# Designing a minibinder against a Sulfolobus acidocaldarius protein

The target is a conserved archaeal protein from Sulfolobus acidocaldarius. Its binding site is a helical surface rich in aromatic side chains, bordered by loops.

Target sequence: MIRFTVCKDFPSHIKNQVWQIASDVKRMTEFWRGIKELNVVKNGDFYEGSVHFAFPASGKIRIEIENSLVRLVYLSGPMKGTQEISINETKLCSNWNVKLNFPYLLFERWIRDHFEQGARNALKRIVDSVQDSS

Starting minibinder, 78 residues: MSEEALKKAIEVAEELIEKMKEAGFSEAEISAVRAVLAAFLEYIKEDGDEEELKRFIAHLKRLIELVEEIRERRRRRR

Structure prediction before any mutation:
């Protein structure tokens, strides 16, 4: 089981701009570079479709958006579980709770380190994009 | 990324596969692991760096040790 949380701080006056970028499903691959393609369509209150990861693996995904939370639900492929992107007044966070399928399970420690670093980089890109444009 | 480091990673990956065969893993299991190893090595070659490759090699070596332990347990069963 891969479980971790990483956060990026930001000054509170840019919270709304940070969230507008962080919750924009259409721009997600600009910031989450572990995702090469995200082919989803809106179906009511959520998105669903397919995800293609930077390592050549693919799966089914559902994306649920709430006021201060985006939940990526990985339904099939190399893993099952969730990544939740959340925001408060000063932090943008990524919370992971996924179980790897065989054979990826054999590489769990390496994959965890990879996901954690990728999440740190994505959160940084999001916050920096708001700060650099000011 | 150095050609030597990539060649070492391929050598260790091939050793892992050979050890899995010796330990009695199924053809389906071995085929799945080959596919994932190939995918990860290609990803590291295209988008990774030397430090990520070194960590990957270290992980493969730990997997080889685990597989050898599995082989010893299976060999001792009567």
């Amino acid at each position: 089981m891969i479980r971790f949380t990483v956060c990026k701080d930001f000054p509170s006056h840019i919270k709304n701009q940070v969230w507008q970028i962080a919750s924009d499903v259409k721009r997600m691959t600009e910031f989450w570079r572990g995702i090469k393609e995200l082919n989803v369509v809106k179906n009511g209150d959520f998105y669903e479709g397919s995800v293609h990861f930077a390592f050549p693996a693919s799966g089914k995904i559902r994306i649920e958006i709430e006021n201060s939370l985006v939940r990526l639900v990985y339904l099939s492929g190399p893993m099952k579980g969730t990544q939740e992107i959340s925001i408060n007044e000063t932090k943008l966070c990524s919370n992971w709770n996924v179980k790897l399928n065989f054979p990826y399970l054999l590489f769990e420690r390496w994959i965890r380190d990879h996901f954690e670093q990728g999440a740190r980089n994505a959160l940084k890109r999001i916050v920096d994009s708001v700060q650099d444009s000011s | 990324m150095s050609e030597e480091a990539l060649k070492k990673a391929i050598e260790v990956a091939e050793e892992l596969i050979e050890k899995m065969k010796e330990a009695g893993f199924s053809e389906a299991e071995i085929s799945a692991v080959r596919a994932v190893l190939a995918a990860f090595l290609e990803y590291i070659k295209e988008d990774g760096d030397e430090e990520e490759l070194k960590r990957f090699i270290a992980h493969l070596k730990r997997l080889i040790e685990l597989v050898e332990e599995i082989r010893e347990r299976r060999r001792r069963r009567r």

The target's helical surface presents P103, Y104, L106, F107, R109, W110 and H114, while its loops contribute A54, F55, P56 and F102. The binder meets this site with its second and third helices. Every mutation below is in the binder, and any residue numbered above 78 belongs to the target. All structures and changes in binding are predictions, with nothing measured experimentally.

Each variant is made from, and compared with, the working design: the best so far, beginning with the starting sequence.

## 1. A32G, D47E, L60K

Q: What do A32G, D47E and L60K do to the complex?

A: They are predicted to destabilize it greatly and are discarded. Binder A32 originally rests against target P103, L60 grazes F107, and D47 has no steady partner. No reliable pose emerges for the variant. Glycine may loosen helix 2, and lysine may bring charge into a nonpolar region.

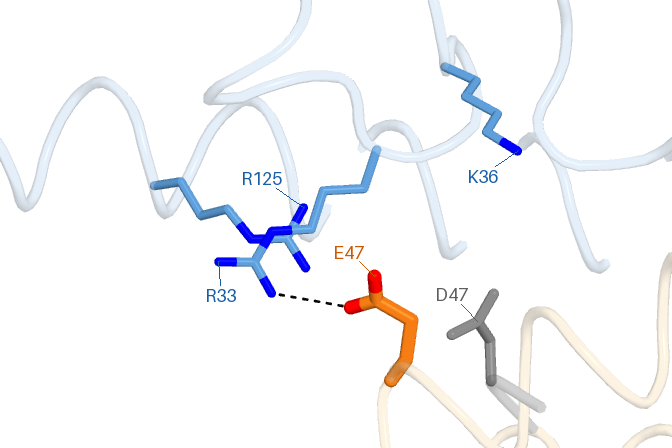
D47E is shown with the old side chain in gray, the new one in orange, and target R33, K36 and R125 in blue. These views use one predicted model apiece and draw its polar contacts as dashes; only those that persist from model to model count as bonds in the text.

## 2. F40L, H59S, R62E

Q: How does the design respond to F40L, H59S and R62E?

A: The combination is predicted to be neutral, so the working design stays. Binder L40 keeps target F55, F107 and W110 but loses Y104 and I111. S59 gives up histidine's packing and its hydrogen bond to the L106 backbone. E62 replaces a like-charge encounter with R109 by a salt bridge, which may offset those losses.

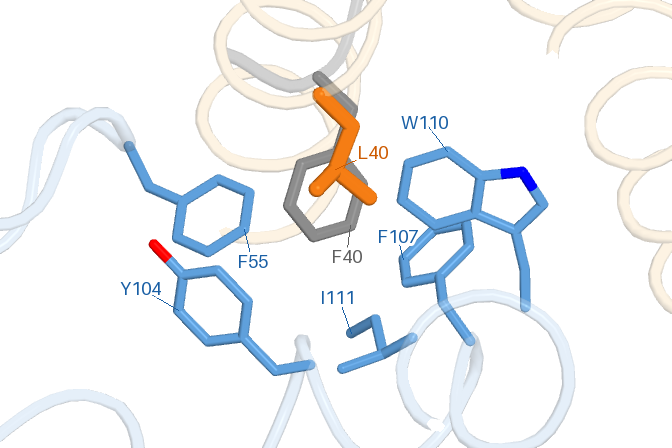
F40L is shown with target F55, Y104, F107, W110 and I111.

## 3. E50K, E52Y, H59F

Q: What follows from E50K, E52Y and H59F in helix 3?

A: This variant is predicted to be strongly deleterious and is dropped. Binder E52 and H59 both lie against target W110 beforehand, while E50 makes no lasting contact. Larger rings could crowd the tryptophan, and phenylalanine cannot supply histidine's side-chain hydrogen bond, but the new pose is too uncertain to tell.

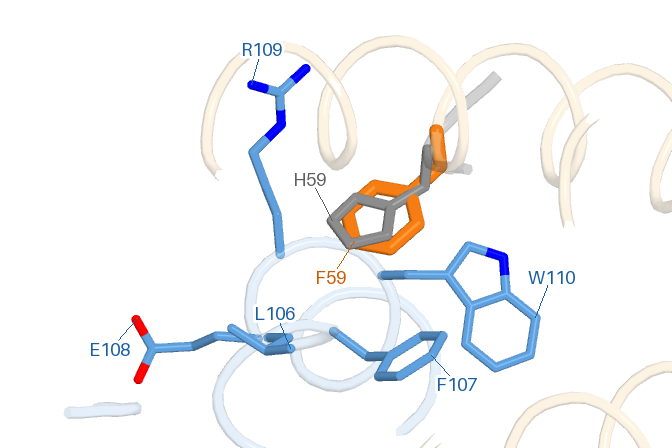
H59F appears with target L106, F107, E108, R109 and W110.

## 4. L37E, L60G, R62H

Q: How do L37E, L60G and R62H fare together?

A: They are predicted to destabilize the complex and are not kept. Binder H62 gains a hydrogen bond to target R109, but Y43 loses its bond to H114 and binder F56 comes off F107. E37 still meets F107, placing a carboxylate beside a nonpolar ring, probably a poor match. G60 may also make helix 3 less rigid.

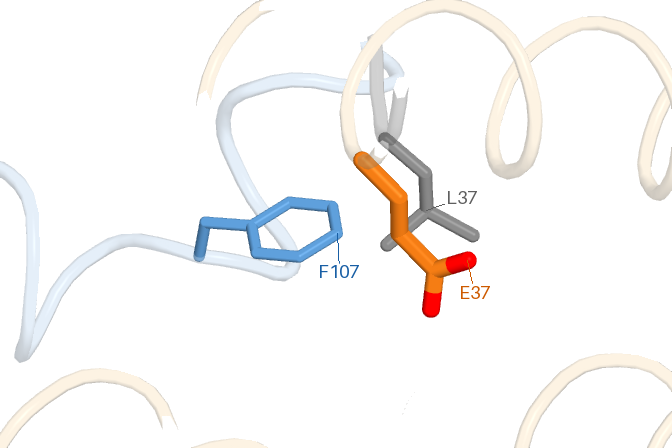
L37E is drawn with target F107.

## 5. V33I, F40M

Q: What is the effect of V33I with F40M?

A: The pair is predicted to be deleterious, leaving the working design unchanged. Binder I33 settles against target P103 and F107, which valine only brushes. However, M40 retains just W110 from phenylalanine's broad set of partners, and the binder shifts. A flexible methionine may fill this aromatic pocket less well.

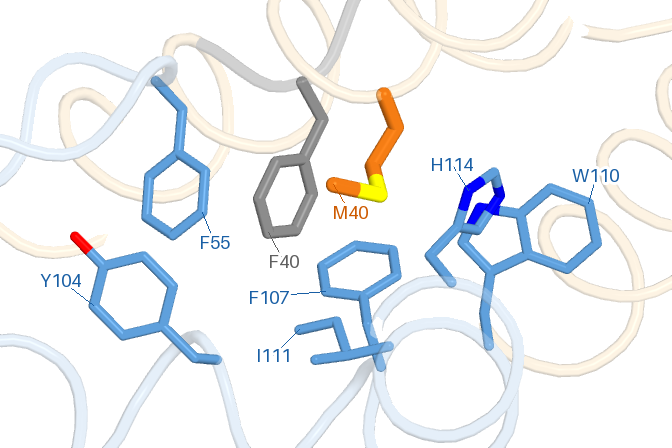
F40M is shown with target F55, Y104, F107, W110, I111 and H114.

## 6. Y43S, H59L, R62D

Q: What happens with Y43S, H59L and R62D?

A: A large destabilization is predicted, and the variant is set aside. Binder Y43 normally covers target A54, F55 and H114 and hydrogen-bonds to the last. Serine is probably too short for that role, and L59 removes the side-chain bond to the L106 backbone. Without a dependable pose, it is unclear whether D62 pairs with R109.

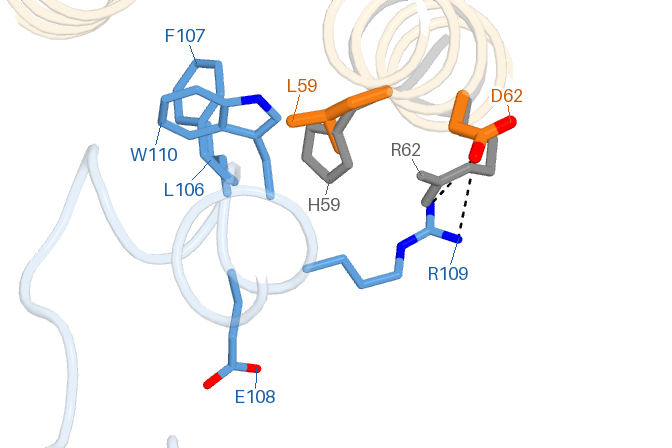
H59L and R62D appear with target residues L106 through W110.

## 7. Y43F, E52F, L63F

Q: How does the complex respond to Y43F, E52F and L63F?

A: These mutations are predicted to be highly deleterious and are not adopted. Binder position 43 loses the hydroxyl available to bond with target H114. Rings also replace E52, beside W110, and L63, beside L106 and F107. Crowding is plausible, although the variant cannot be placed with confidence.

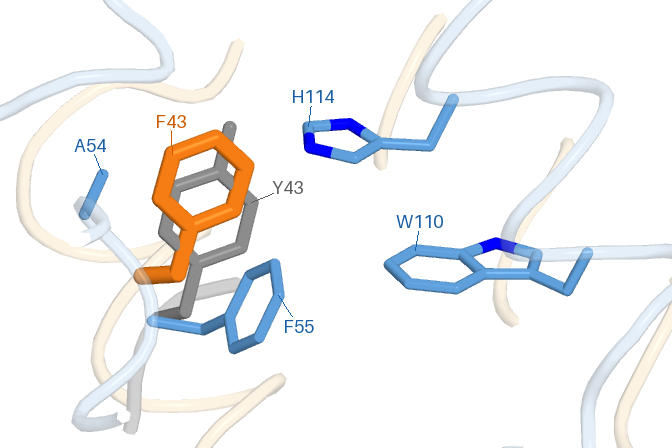
Y43F is drawn with target A54, F55, W110 and H114.

## 8. L37A, F40L, H59S

Q: What comes of combining L37A, F40L and H59S?

A: The combination is predicted to stabilize the complex and becomes the working design. Binder A37 still reaches target F107, L40 sits against target F55, F107 and W110, and S59 only skims the surface. E52 exchanges packing for a backbone hydrogen bond with W110, while Y43 loses its bond to H114.

Variant 2 shares F40L and H59S, so the difference lies in adding L37A, keeping R62, or both. Smaller side chains may accommodate the target's bulky rings more comfortably.

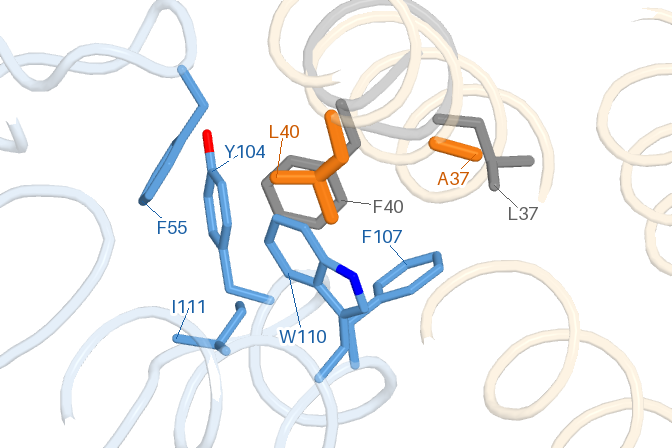
F40L and L37A are shown with target F55, Y104, F107, W110 and I111.

## 9. V36L, L40K, R55K

Q: How do V36L, L40K and R55K affect the working design?

A: They are predicted to destabilize the complex severely and are rejected. Beforehand, binder V36 nestles among target P103, Y104 and F107, L40 occupies the aromatic pocket, and binder R55 is peripheral. No trustworthy pose results. Burying a charge at position 40 is a likely cost, though extra bulk at 36 could contribute.

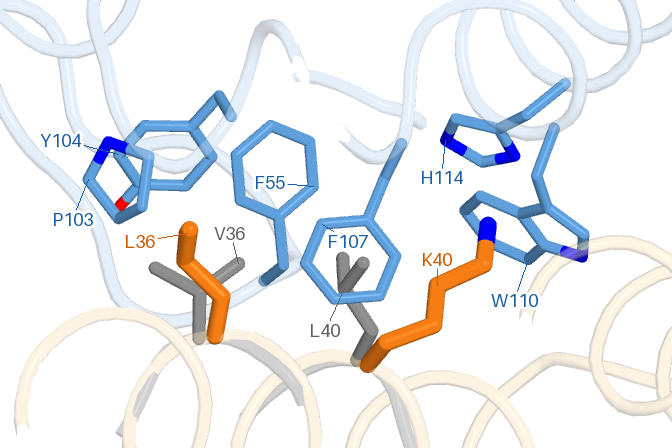
V36L and L40K are overlaid on the earlier design's pose, with target F55, P103, Y104, F107, W110 and H114.

## 10. L40M, E52Y

Q: What does pairing L40M with E52Y do?

A: It is predicted to be strongly deleterious, so neither mutation is kept. Binder L40 fits among the target's rings, and E52 hydrogen-bonds with W110 and H114; their replacements have no well-defined placement. Both substitutions echo deleterious variants, 5 and 3, but neither is tested alone.

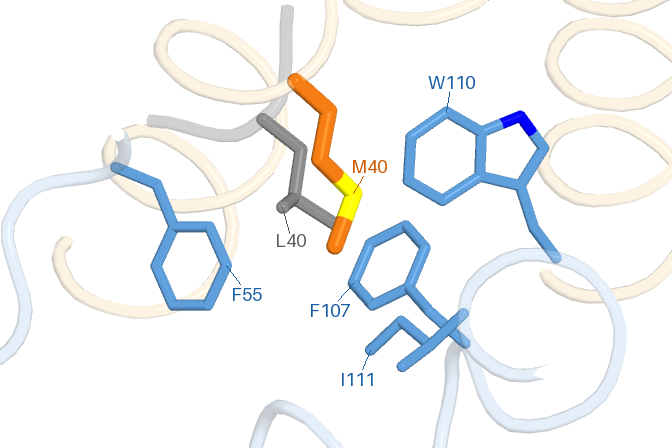
L40M appears with target F55, F107, W110 and I111.

## 11. E29N, L40F, F56H

Q: What results from E29N, L40F and F56H?

A: The prediction is a much less stable complex, and the working design stands. The binder adopts a different pose, with F40 against target W110, I111 and H114. N29 only grazes F102, and binder H56 loses phenylalanine's packing against F107 and W110. Because the starting design accommodates F40, the other mutations or the changed surroundings may be responsible.

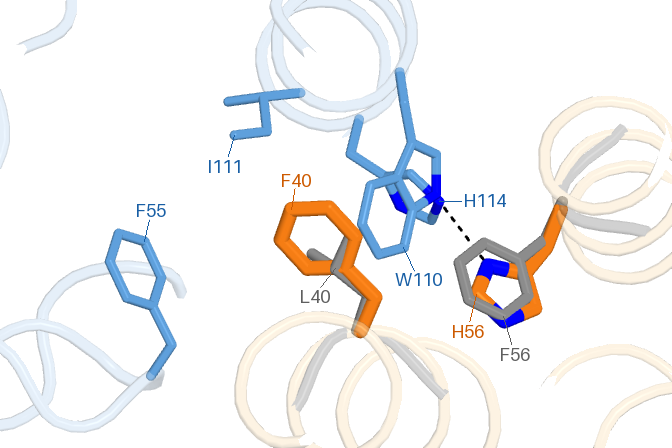
L40F and F56H are shown with target F55, W110, I111 and H114, with the old binder overlaid on the new pose.

## 12. A39W, R55K

Q: How does the design fare with A39W and R55K?

A: The pair is predicted to be deleterious and is not carried forward. Binder A39 rests on target P56, whereas W39 also reaches target F55 and H114 and hydrogen-bonds to the target's A54 backbone. Yet the pose shifts, separating A37 from F107 and L40 from target F55. Binder K55 also lies near the like-charged R109. These costs may outweigh the added contacts.

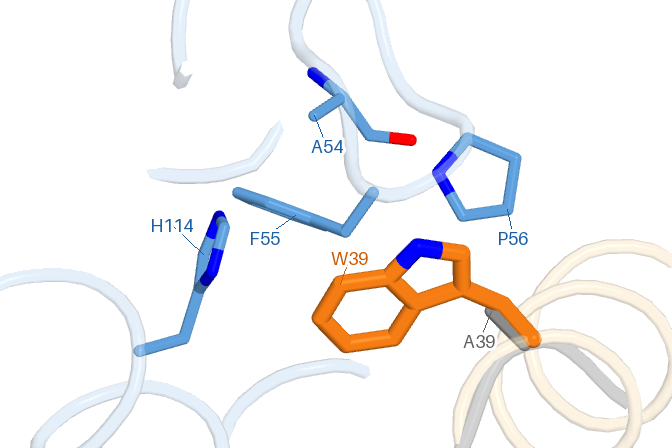
A39W is drawn with target A54, F55, P56 and H114, with the old binder overlaid on the new pose.

## 13. V33L, A37V, R55W

Q: What is the outcome of V33L, A37V and R55W?

A: They are predicted to destabilize the complex greatly and are dropped. Binder V33 and A37 both touch target F107, so enlarging them may leave too little room for its ring. Binder R55 only brushes W110 and D113, and the uncertain pose leaves the new tryptophan's role unknown.

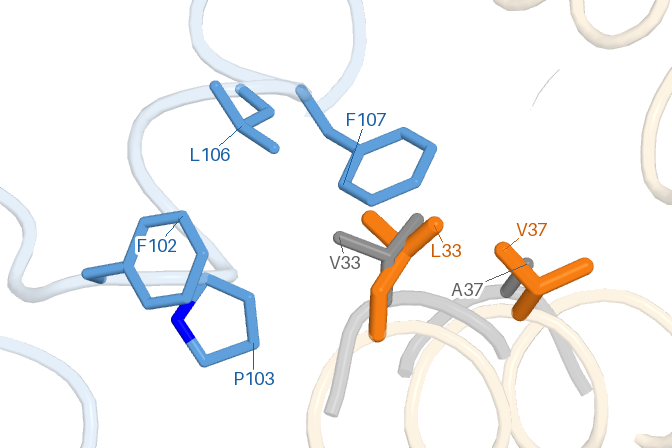
V33L and A37V appear with target F102, P103, L106 and F107.

## 14. E29Q, L63A

Q: What happens when E29Q accompanies L63A?

A: The pair is predicted to be beneficial, and both mutations enter the working design. Binder Q29 keeps the contact with target F102 while shedding a charge. A63 retains L106 but releases F107. Elsewhere, binder M20 and V33 gain contact with L106, and E52 returns from hydrogen bonding to packing against W110. Alanine may let L106 settle closer to the helices, although neither mutation's contribution is isolated.

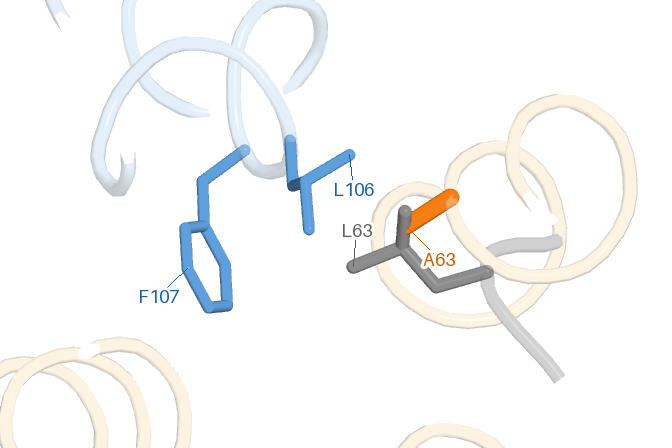
L63A is shown with target L106 and F107.

## 15. A39F, F56Y

Q: How do A39F and F56Y change the complex?

A: They are predicted to destabilize it substantially and are discarded. Binder F39 extends beyond target P56 to target A54 and F55, but binder Y56 merely skims W110, where phenylalanine engages both F107 and W110. V33 and V36 lose contacts too. The added hydroxyl may suit this nonpolar spot poorly, or bulk at 39 may disturb helix 2, as variant 12 also suggests.

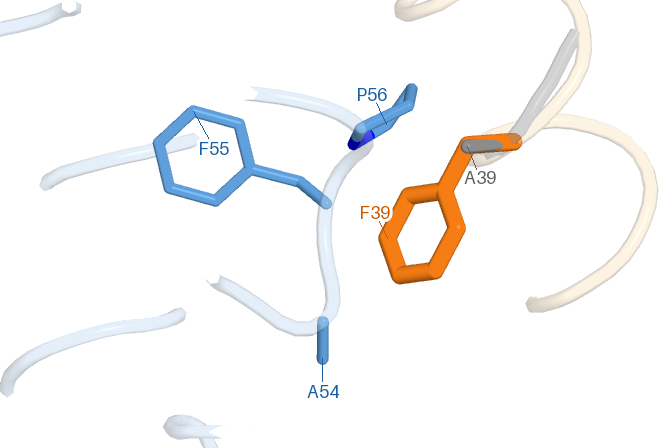
A39F appears with target A54, F55 and P56, with the old binder overlaid on the new pose.

## 16. A37L, L40Y

Q: What effect do A37L and L40Y have?

A: This variant is predicted to be strongly deleterious and is not retained. Binder A37 and L40 share target F107 as a partner, and enlarging both gives no reliable pose. The starting design accommodates L37 with F40, so size alone seems an incomplete explanation; burying tyrosine's hydroxyl may add a penalty.

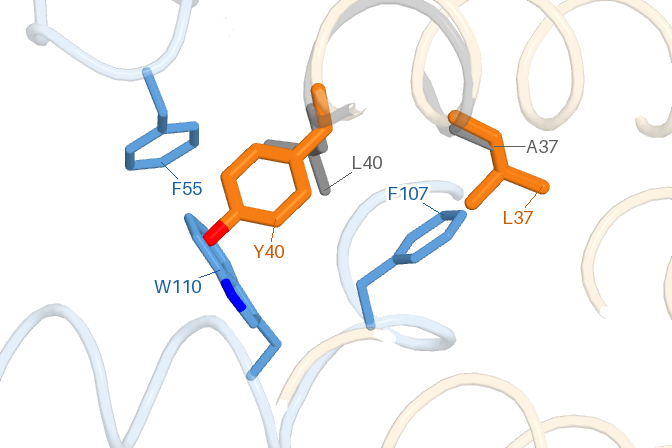
L40Y and A37L are overlaid on the earlier design's pose, with target F55, F107 and W110.

## What this target wants from a binder

The best design is variant 14, carrying E29Q, L37A, F40L, H59S and L63A. It is predicted to form a much more stable complex than the starting design, with a confidently modelled interface.

Final sequence: MSEEALKKAIEVAEELIEKMKEAGFSEAQISAVRAVAAALLEYIKEDGDEEELKRFIASLKRAIELVEEIRERRRRRR

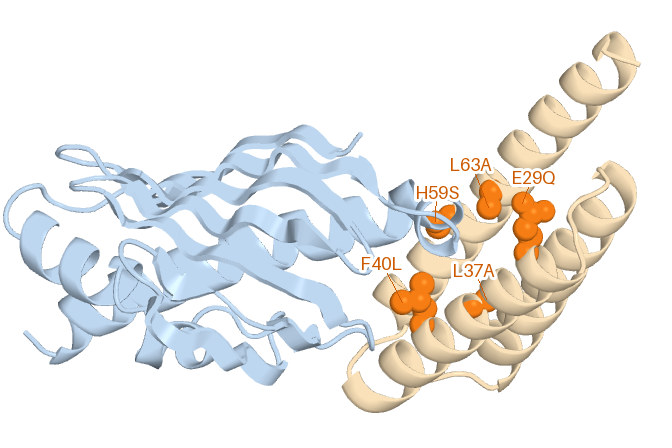
The final complex is shown with the target in pale blue, the binder in pale orange, and side chains that differ from the start as orange spheres.

The predictions favor a compact, mostly nonpolar surface that leaves room for the target's rings. Binder V33, V36, A37, L40, F56 and L60 surround target F107. Target W110 meets binder L40, Y43, I44, E52 and F56, along with S59, which hydrogen-bonds to its backbone in the final model. Binder M20, V33 and A63 receive target L106. At the edges, binder Q29 and A32 meet target F102 and P103, while binder A39 and Y43 cover the target loop from A54 to P56.

The favored pattern has small side chains at binder positions 37, 39, 59 and 63, valines at 33 and 36, leucine at 40, tyrosine at 43, glutamate at 52 and phenylalanine at 56. The predictions disfavor variants with charge at 37, 40 or 60, methionine or tyrosine at 40, polar rings at 56, new aromatic bulk at 39 or 52, or glycine introduced into the contact helices. Because every variant combines mutations, these preferences are inferred from the combinations.